Variants of a nanobody against ribosomal RNA small subunit methyltransferase E

The target is ribosomal RNA small subunit methyltransferase E from Aliicoccus persicus.

Target sequence: MQRYFTAQDVEIDDLIVMSQEDTHHMKNVMRMATDDTIEIVDNKSQLFVAKIETIDERVRVRVIEARVDKSELPVETTLFVPLLKGDKLDWLLQKATELGAVHIKLYEADRAVVKLDQKKKEKKLQRFEKIVKEAAEQSKRLKVPSLKFVGNAKSLTIDDYDRFFIAYERLSGDASKQLNRMLTDDLKRIACIFGPEGGFSNAEVESLHDANAVRLGPRILRAETAPLYFLSALSIKYE

Starting nanobody, numbered sequentially along the chain: QVQLVESGGGLVQPGRSLRLSCAASGYLTGFIRDAWYRQAPGKQRELVASIFLHETLKYADSVKGRFTISRDNGKNTVYLQMNSLKPEDTAVYYCNVKSKEYWGQGTQVTVSS

In silico complex, binder last:
Amino acid sequence: MQRYFTAQDVEIDDLIVMSQEDTHHMKNVMRMATDDTIEIVDNKSQLFVAKIETIDERVRVRVIEARVDKSELPVETTLFVPLLKGDKLDWLLQKATELGAVHIKLYEADRAVVKLDQKKKEKKLQRFEKIVKEAAEQSKRLKVPSLKFVGNAKSLTIDDYDRFFIAYERLSGDASKQLNRMLTDDLKRIACIFGPEGGFSNAEVESLHDANAVRLGPRILRAETAPLYFLSALSIKYE
Amino acid sequence: QVQLVESGGGLVQPGRSLRLSCAASGYLTGFIRDAWYRQAPGKQRELVASIFLHETLKYADSVKGRFTISRDNGKNTVYLQMNSLKPEDTAVYYCNVKSKEYWGQGTQVTVSS
């Protein structure tokens, strides 16, 4: 059963007009018919079953049942990720969505190779939003991750989170054990910032001196891999 | 809990040296910055020296060339070597690892004849 998201508040017996994008997917990709059922997630992250009533210019569905779903991580996770080369950022967005990220903030890393002007940011954001929406549907999420371009590391506010991590691969000693010790049961809002392939600059590390430095395991992880390790650790700890 | 314990303070004559130590205990490994502050009677607390995880060192102008901050990662201990001490260096010296959260109780340094 395919899952779709609506910006509306939903109640049983509501008639929902599907978006053009979702209509195209239902009609032309999935080749759905009248009386077929789908899942709808509303603006409050509530899950429903709906039945296709009409298929014309826009698909219309009737909400027939509410359901309970507990697929979301019990912590609200924000990833601060740099711009990456090629399709690496696309892949990261898809997999981070599958692994339960709630907010993905694209920051301006000092050592990132990719730079974008404002017009390119807006165009990329539209494409990225489609990637995370599709991944949220395919992985049966109750939320589509939010995406936002933000400034450099100096502009970030650590105090907005119960715990703010920096994934710093040059740590040694006991620091590699700190992530598990710092993932306590009282946390609700967790963030982690990740460096580009060239790592963090000294200025970035200095500006984030109140963050919690952690090492993500004993091996070197690629820039697109490190956020997935972090999210997997959260799943193991909190699920 | 994290505890920071300063030691090495005392009374010394001008021109002499002291070495302060700050030992950290608890789960506070992996700090990005360790710092020494000082507070003289009736004055605001001021930054004296800091050392970052990537070994960048920063000093207040009043102590440059006389004070040296260092770290022993194996002992989880930060040091402040204070040479050529002046009466103006008289203060309670505190170590700190996060700006608002973890402070030691302080160690008194008194420089007088």

All structures and outcomes here are computed predictions, with no laboratory measurement behind them.

Problem: Binder Ser99, in CDR3, hydrogen bonds to target Asp210 through both backbone and side chain. With Ser99→Phe, would the modelled complex be more or less stable?

Solution: Far less stable, so the starting design remains the running best. The mutant cannot be placed reliably on the target. Phenylalanine lacks serine's hydroxyl and is probably too bulky for this spot.

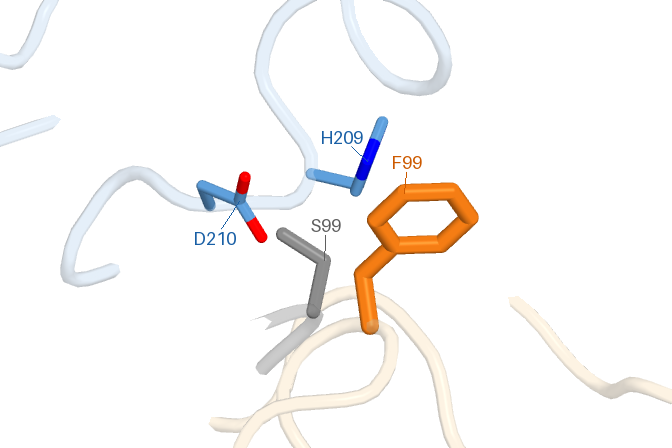
Ser99→Phe with target His209 and Asp210, showing the old side chain in gray, the new one in orange and target residues in blue. Only one of the repeated predictions is pictured each time, with dashes for its possible hydrogen bonds; the text goes by what most predictions agree on, which may be fewer bonds.

Problem: Binder Lys98, in CDR3, hydrogen bonds to Asn212 on a target strand. How is Lys98→Leu predicted to compare with the running best?

Solution: It underperforms by a wide margin and is dropped. No dependable binding arrangement emerges. Leucine's side chain cannot donate a hydrogen bond, so losing the link to Asn212 is a likely cause.

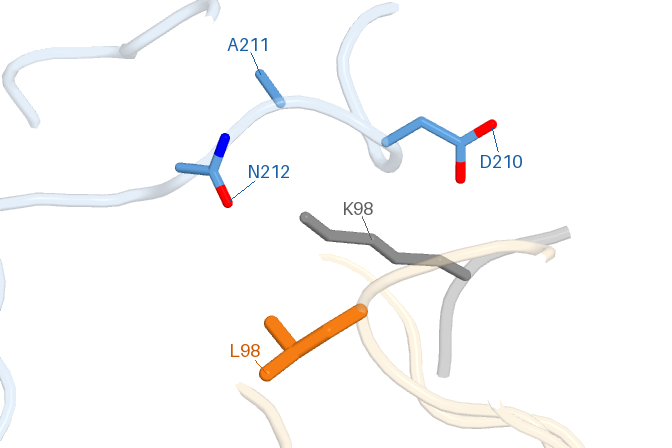
Lys98→Leu, laid onto the earlier design's pose, with target Asp210, Ala211 and Asn212.

Problem: Ser99→Asn puts an amide in place of the binder hydroxyl that bonds to target Asp210. Could this cost the binder some of its predicted grip?

Solution: Yes, the modelled grip loosens greatly, and serine stays. The mutant's position on the target is uncertain. Since polar asparagine fails as phenylalanine does, the site probably depends on serine's small size and bonding geometry.

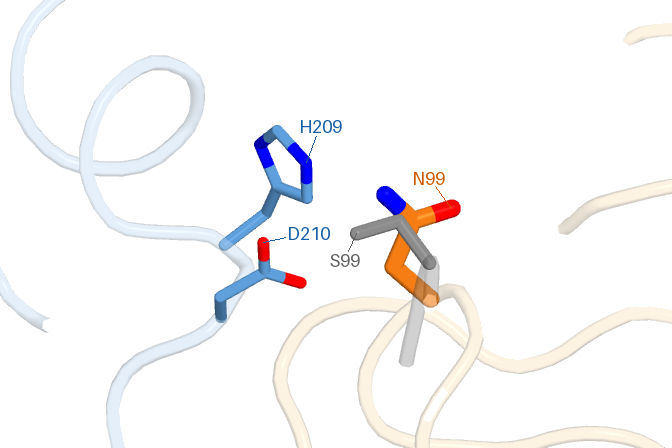
Ser99→Asn with target His209 and Asp210.

Problem: Binder His54, in CDR2, rests against Asn202, Val205 and Glu206 on a target helix and hydrogen bonds to Glu206. Does His54→Tyr reduce predicted affinity?

Solution: Yes, predicted affinity falls, and the substitution is set aside. There is no trustworthy structure to inspect, but the longer tyrosine may crowd the helix and carry its hydroxyl past Glu206.

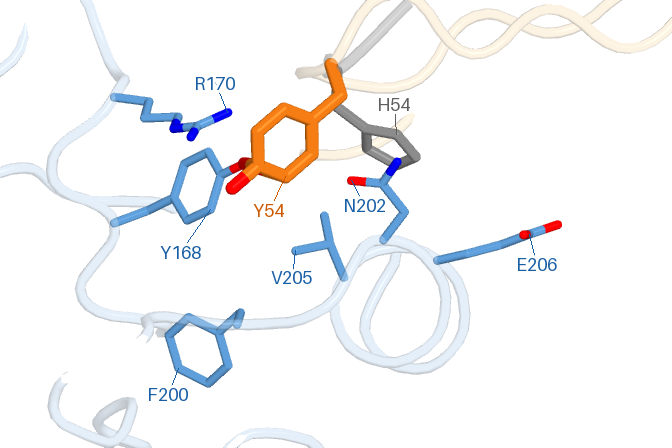
His54→Tyr with target Tyr168, Asn202, Val205 and Glu206 among the residues drawn.

Problem: Binder Phe52, also in CDR2, lies against target Glu206. If Phe52→His goes in, is the modelled complex more or less stable?

Solution: Much less stable, so phenylalanine stays. The mutant finds no convincing placement. A smaller, more polar ring may cover the glutamate's carbon chain less well.

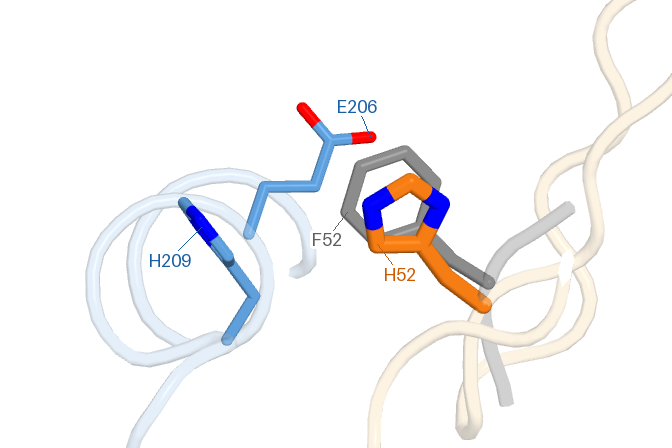
Phe52→His with target Glu206 and His209.

Problem: Phe52→Tyr adds a hydroxyl to that same binder ring beside target Glu206. How is it expected to fare against the running best?

Solution: It probably matches the running best and is not adopted. Tyrosine leans on Glu206 as phenylalanine does. Together with the histidine result, this suggests that the six-membered ring matters and the hydroxyl adds little.

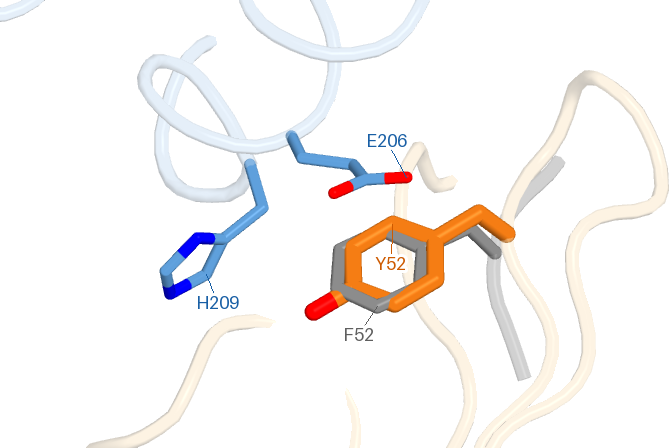
Phe52→Tyr with target Glu206 and His209.

Problem: Binder Tyr27, in CDR1, only grazes Gln178 on a target helix. Could Tyr27→Gly weaken the predicted grip?

Solution: No, the modelled grip stays about as before, and tyrosine is retained. Glycine brushes target Arg181, while binder Thr29 gains a backbone hydrogen bond to Gln178. Either the ring contributes little in this design or the new bond offsets its loss.

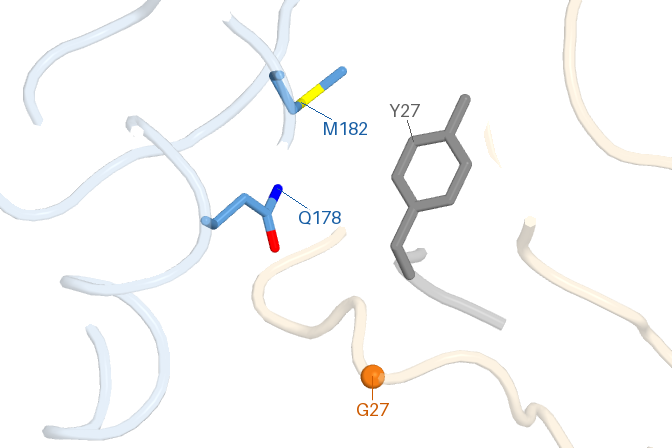
Tyr27→Gly with target Gln178 and Met182.

Problem: Binder Leu53, in CDR2, nestles against Tyr168 and Leu171 in a target loop. Does Leu53→Ile lower the computed affinity?

Solution: No, it raises the computed affinity, and this mutant becomes the running best. Isoleucine touches the same residues, while binder Tyr27 now rests on target Arg181 and binder Thr29 gains a backbone hydrogen bond to target Gln178. Branching nearer the backbone may suit this hydrophobic patch and help seat CDR1.

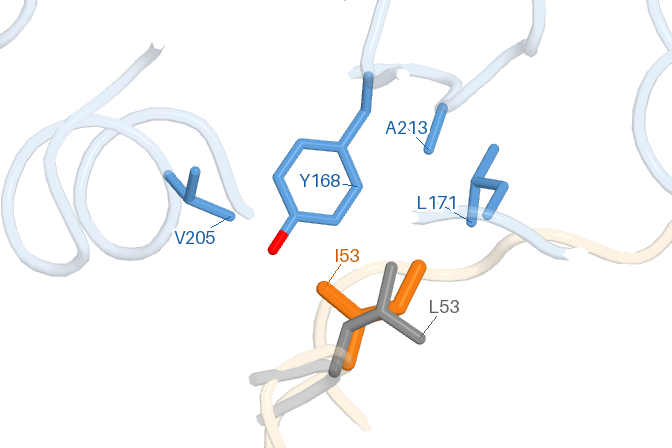
Leu53→Ile with target Tyr168, Leu171, Val205 and Ala213.

Problem: In the running best, binder Ile32 of CDR1 sits among target Ile166, Val205, His209 and Ala211. Would Ile32→Tyr make the predicted complex more or less stable?

Solution: Far less stable, and isoleucine stays. The mutant has no well-defined position on the target. This largely hydrophobic hollow probably lacks room for a long ring with a polar tip.

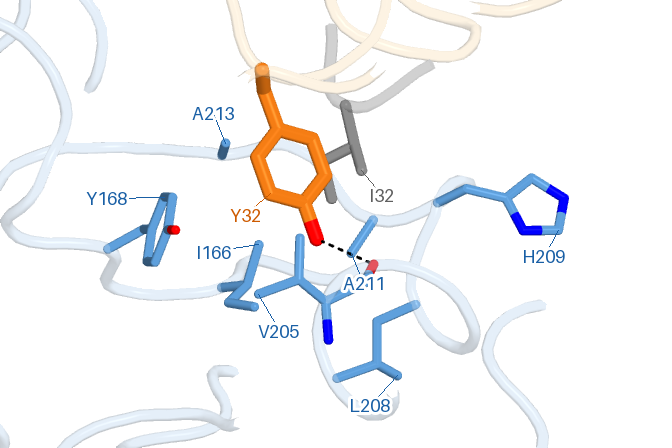
Ile32→Tyr with target residues including Ile166, Val205, His209 and Ala211.

Problem: Binder Arg33, in CDR1, lies against target His209. How does Arg33→Asn compare with the running best in the prediction?

Solution: It falls far short and is discarded. Its contacts cannot be read with confidence. Arginine's long chain and flat end can lie along a histidine ring, and asparagine may be too short to do so.

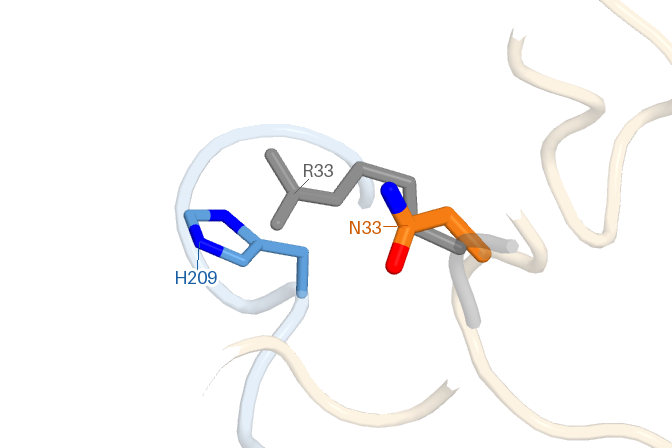
Arg33→Asn with target His209.

Problem: Binder Gly30, in CDR1, forms a backbone-to-backbone hydrogen bond with Ala213 on a target strand. Could Gly30→Ile cost some of the modelled grip?

Solution: No, the predicted grip is roughly unchanged, and glycine is kept. Isoleucine contacts target Ala175 and Gln178, and a backbone hydrogen bond to Gln178 replaces the one to Ala213. The gains and the loss seem to cancel.

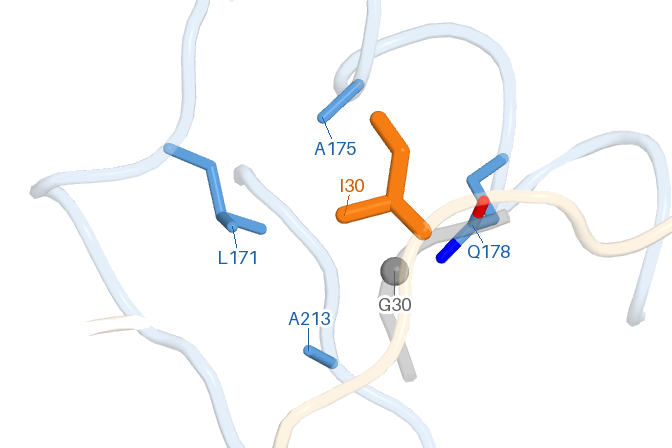
Gly30→Ile with target Leu171, Ala175, Gln178 and Ala213.

Problem: Binder His54 still touches target Asn202, Val205 and Glu206, with a hydrogen bond to the glutamate. Does His54→Thr reduce the expected affinity?

Solution: No, expected affinity rises, and Thr54 joins Ile53 in the running best. Threonine preserves histidine's contacts, including the hydrogen bond. Binder Thr56 now touches and hydrogen bonds to Glu206, while binder Lys58 loses its salt bridge to that residue. Given tyrosine's poorer showing, a compact hydrogen bond donor probably lets CDR2 fit the helix more closely.

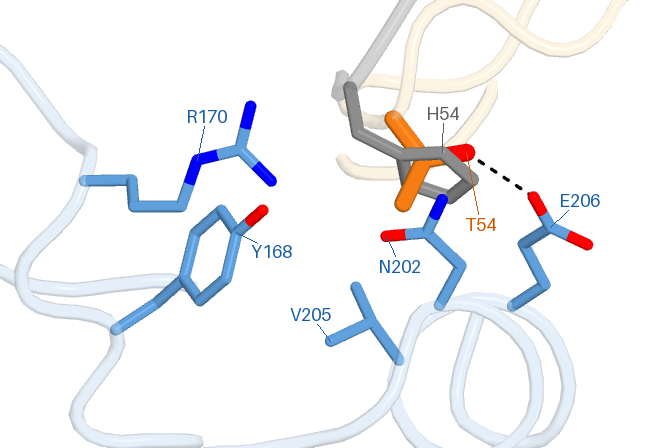
His54→Thr with target Tyr168, Arg170, Asn202, Val205 and Glu206.

Problem: Binder Thr29, in CDR1, makes a backbone hydrogen bond to target Gln178. With Thr29→Ser, would the computed complex be more or less stable?

Solution: About equally stable, so threonine remains. Serine also hydrogen bonds to Gln178, which suggests that threonine's methyl group matters little in this design.

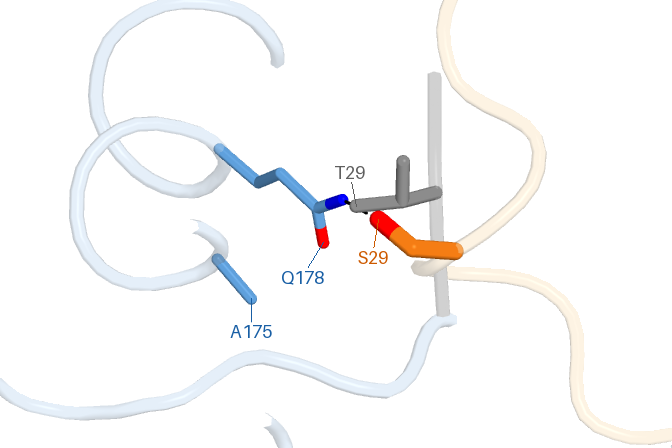
Thr29→Ser with target Ala175 and Gln178.

Problem: Binder Lys98 now rests against target Asp210 as well as bonding to Asn212. How is Lys98→Phe predicted to perform beside the running best?

Solution: It underperforms, and lysine stays. The ring only skims target His209 and Ala211. Binder Ser99 loses its hydrogen bonds to Asp210, and binder Ile32 loses contact with Ala211. As with leucine, a nonpolar side chain cannot bond to Asn212, and here that appears to unsettle nearby contacts too.

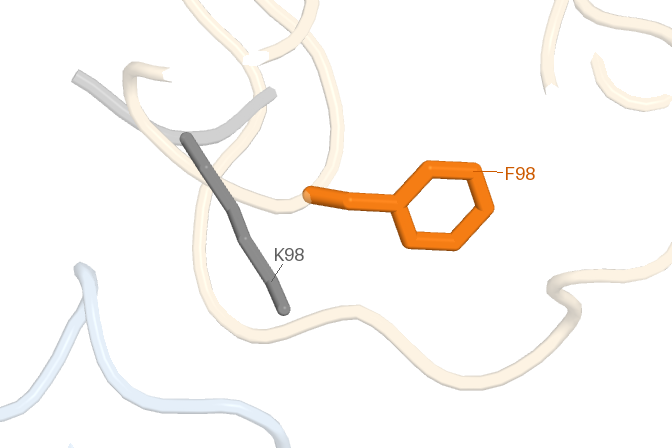
Lys98→Phe, with the old binder laid onto the new pose and no target residue near enough to draw.

Problem: Binder Phe31, in CDR1, makes no consistent contact with the target. Could Phe31→Val loosen the predicted grip?

Solution: No, the modelled grip tightens, and the substitution is carried forward. Valine has no lasting target contact either, but binder Thr29 now settles against target Gln178. The contacts do not fully explain the gain, which may come from a change in the loop's shape.

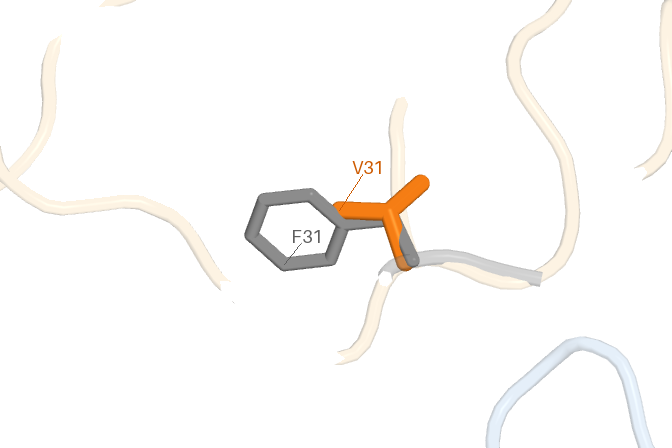
Phe31→Val, with no target residue close enough to be shown.

The best design overall combines Phe31→Val, Leu53→Ile and His54→Thr. It ranks far above the start, and its interface is predicted with confidence.

Final sequence: QVQLVESGGGLVQPGRSLRLSCAASGYLTGVIRDAWYRQAPGKQRELVASIFITETLKYADSVKGRFTISRDNGKNTVYLQMNSLKPEDTAVYYCNVKSKEYWGQGTQVTVSS

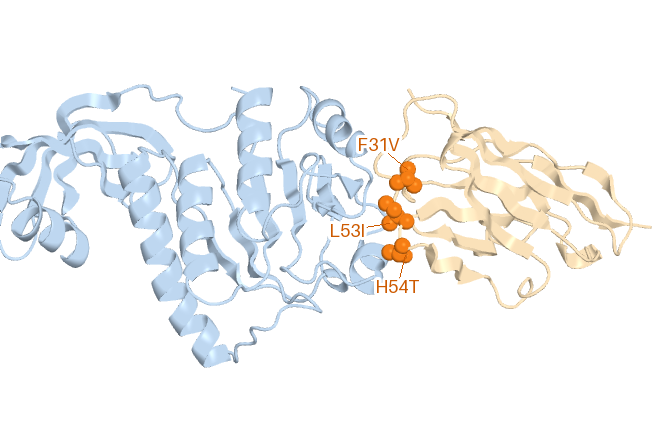
The whole final complex, with the target in pale blue, the binder in pale orange and side chains that differ from the start as orange spheres.

The predictions favor a binder that closely fits the target's stretch from Asn202 to Ala213. In the binder's CDR3, that means Lys98 to donate a hydrogen bond to target Asn212 and a small Ser99 to bond to target Asp210. In CDR1, it means aliphatic Ile32 among target Val205, His209, Ala211 and Ala213, with the long Arg33 against His209. In CDR2, they favor phenylalanine or tyrosine at 52 and a compact threonine at 54, both meeting target Glu206 alongside binder Thr56, and isoleucine at 53 against target Tyr168 and Leu171.

Binder positions 27, 29 and 30 tolerate the substitutions tried, and valine is favored over phenylalanine at 31 despite having no steady target contact. The predictions argue against tyrosine at 32 or 54, histidine at 52, shortening Arg33 to asparagine, nonpolar replacements for Lys98, and larger side chains in place of Ser99.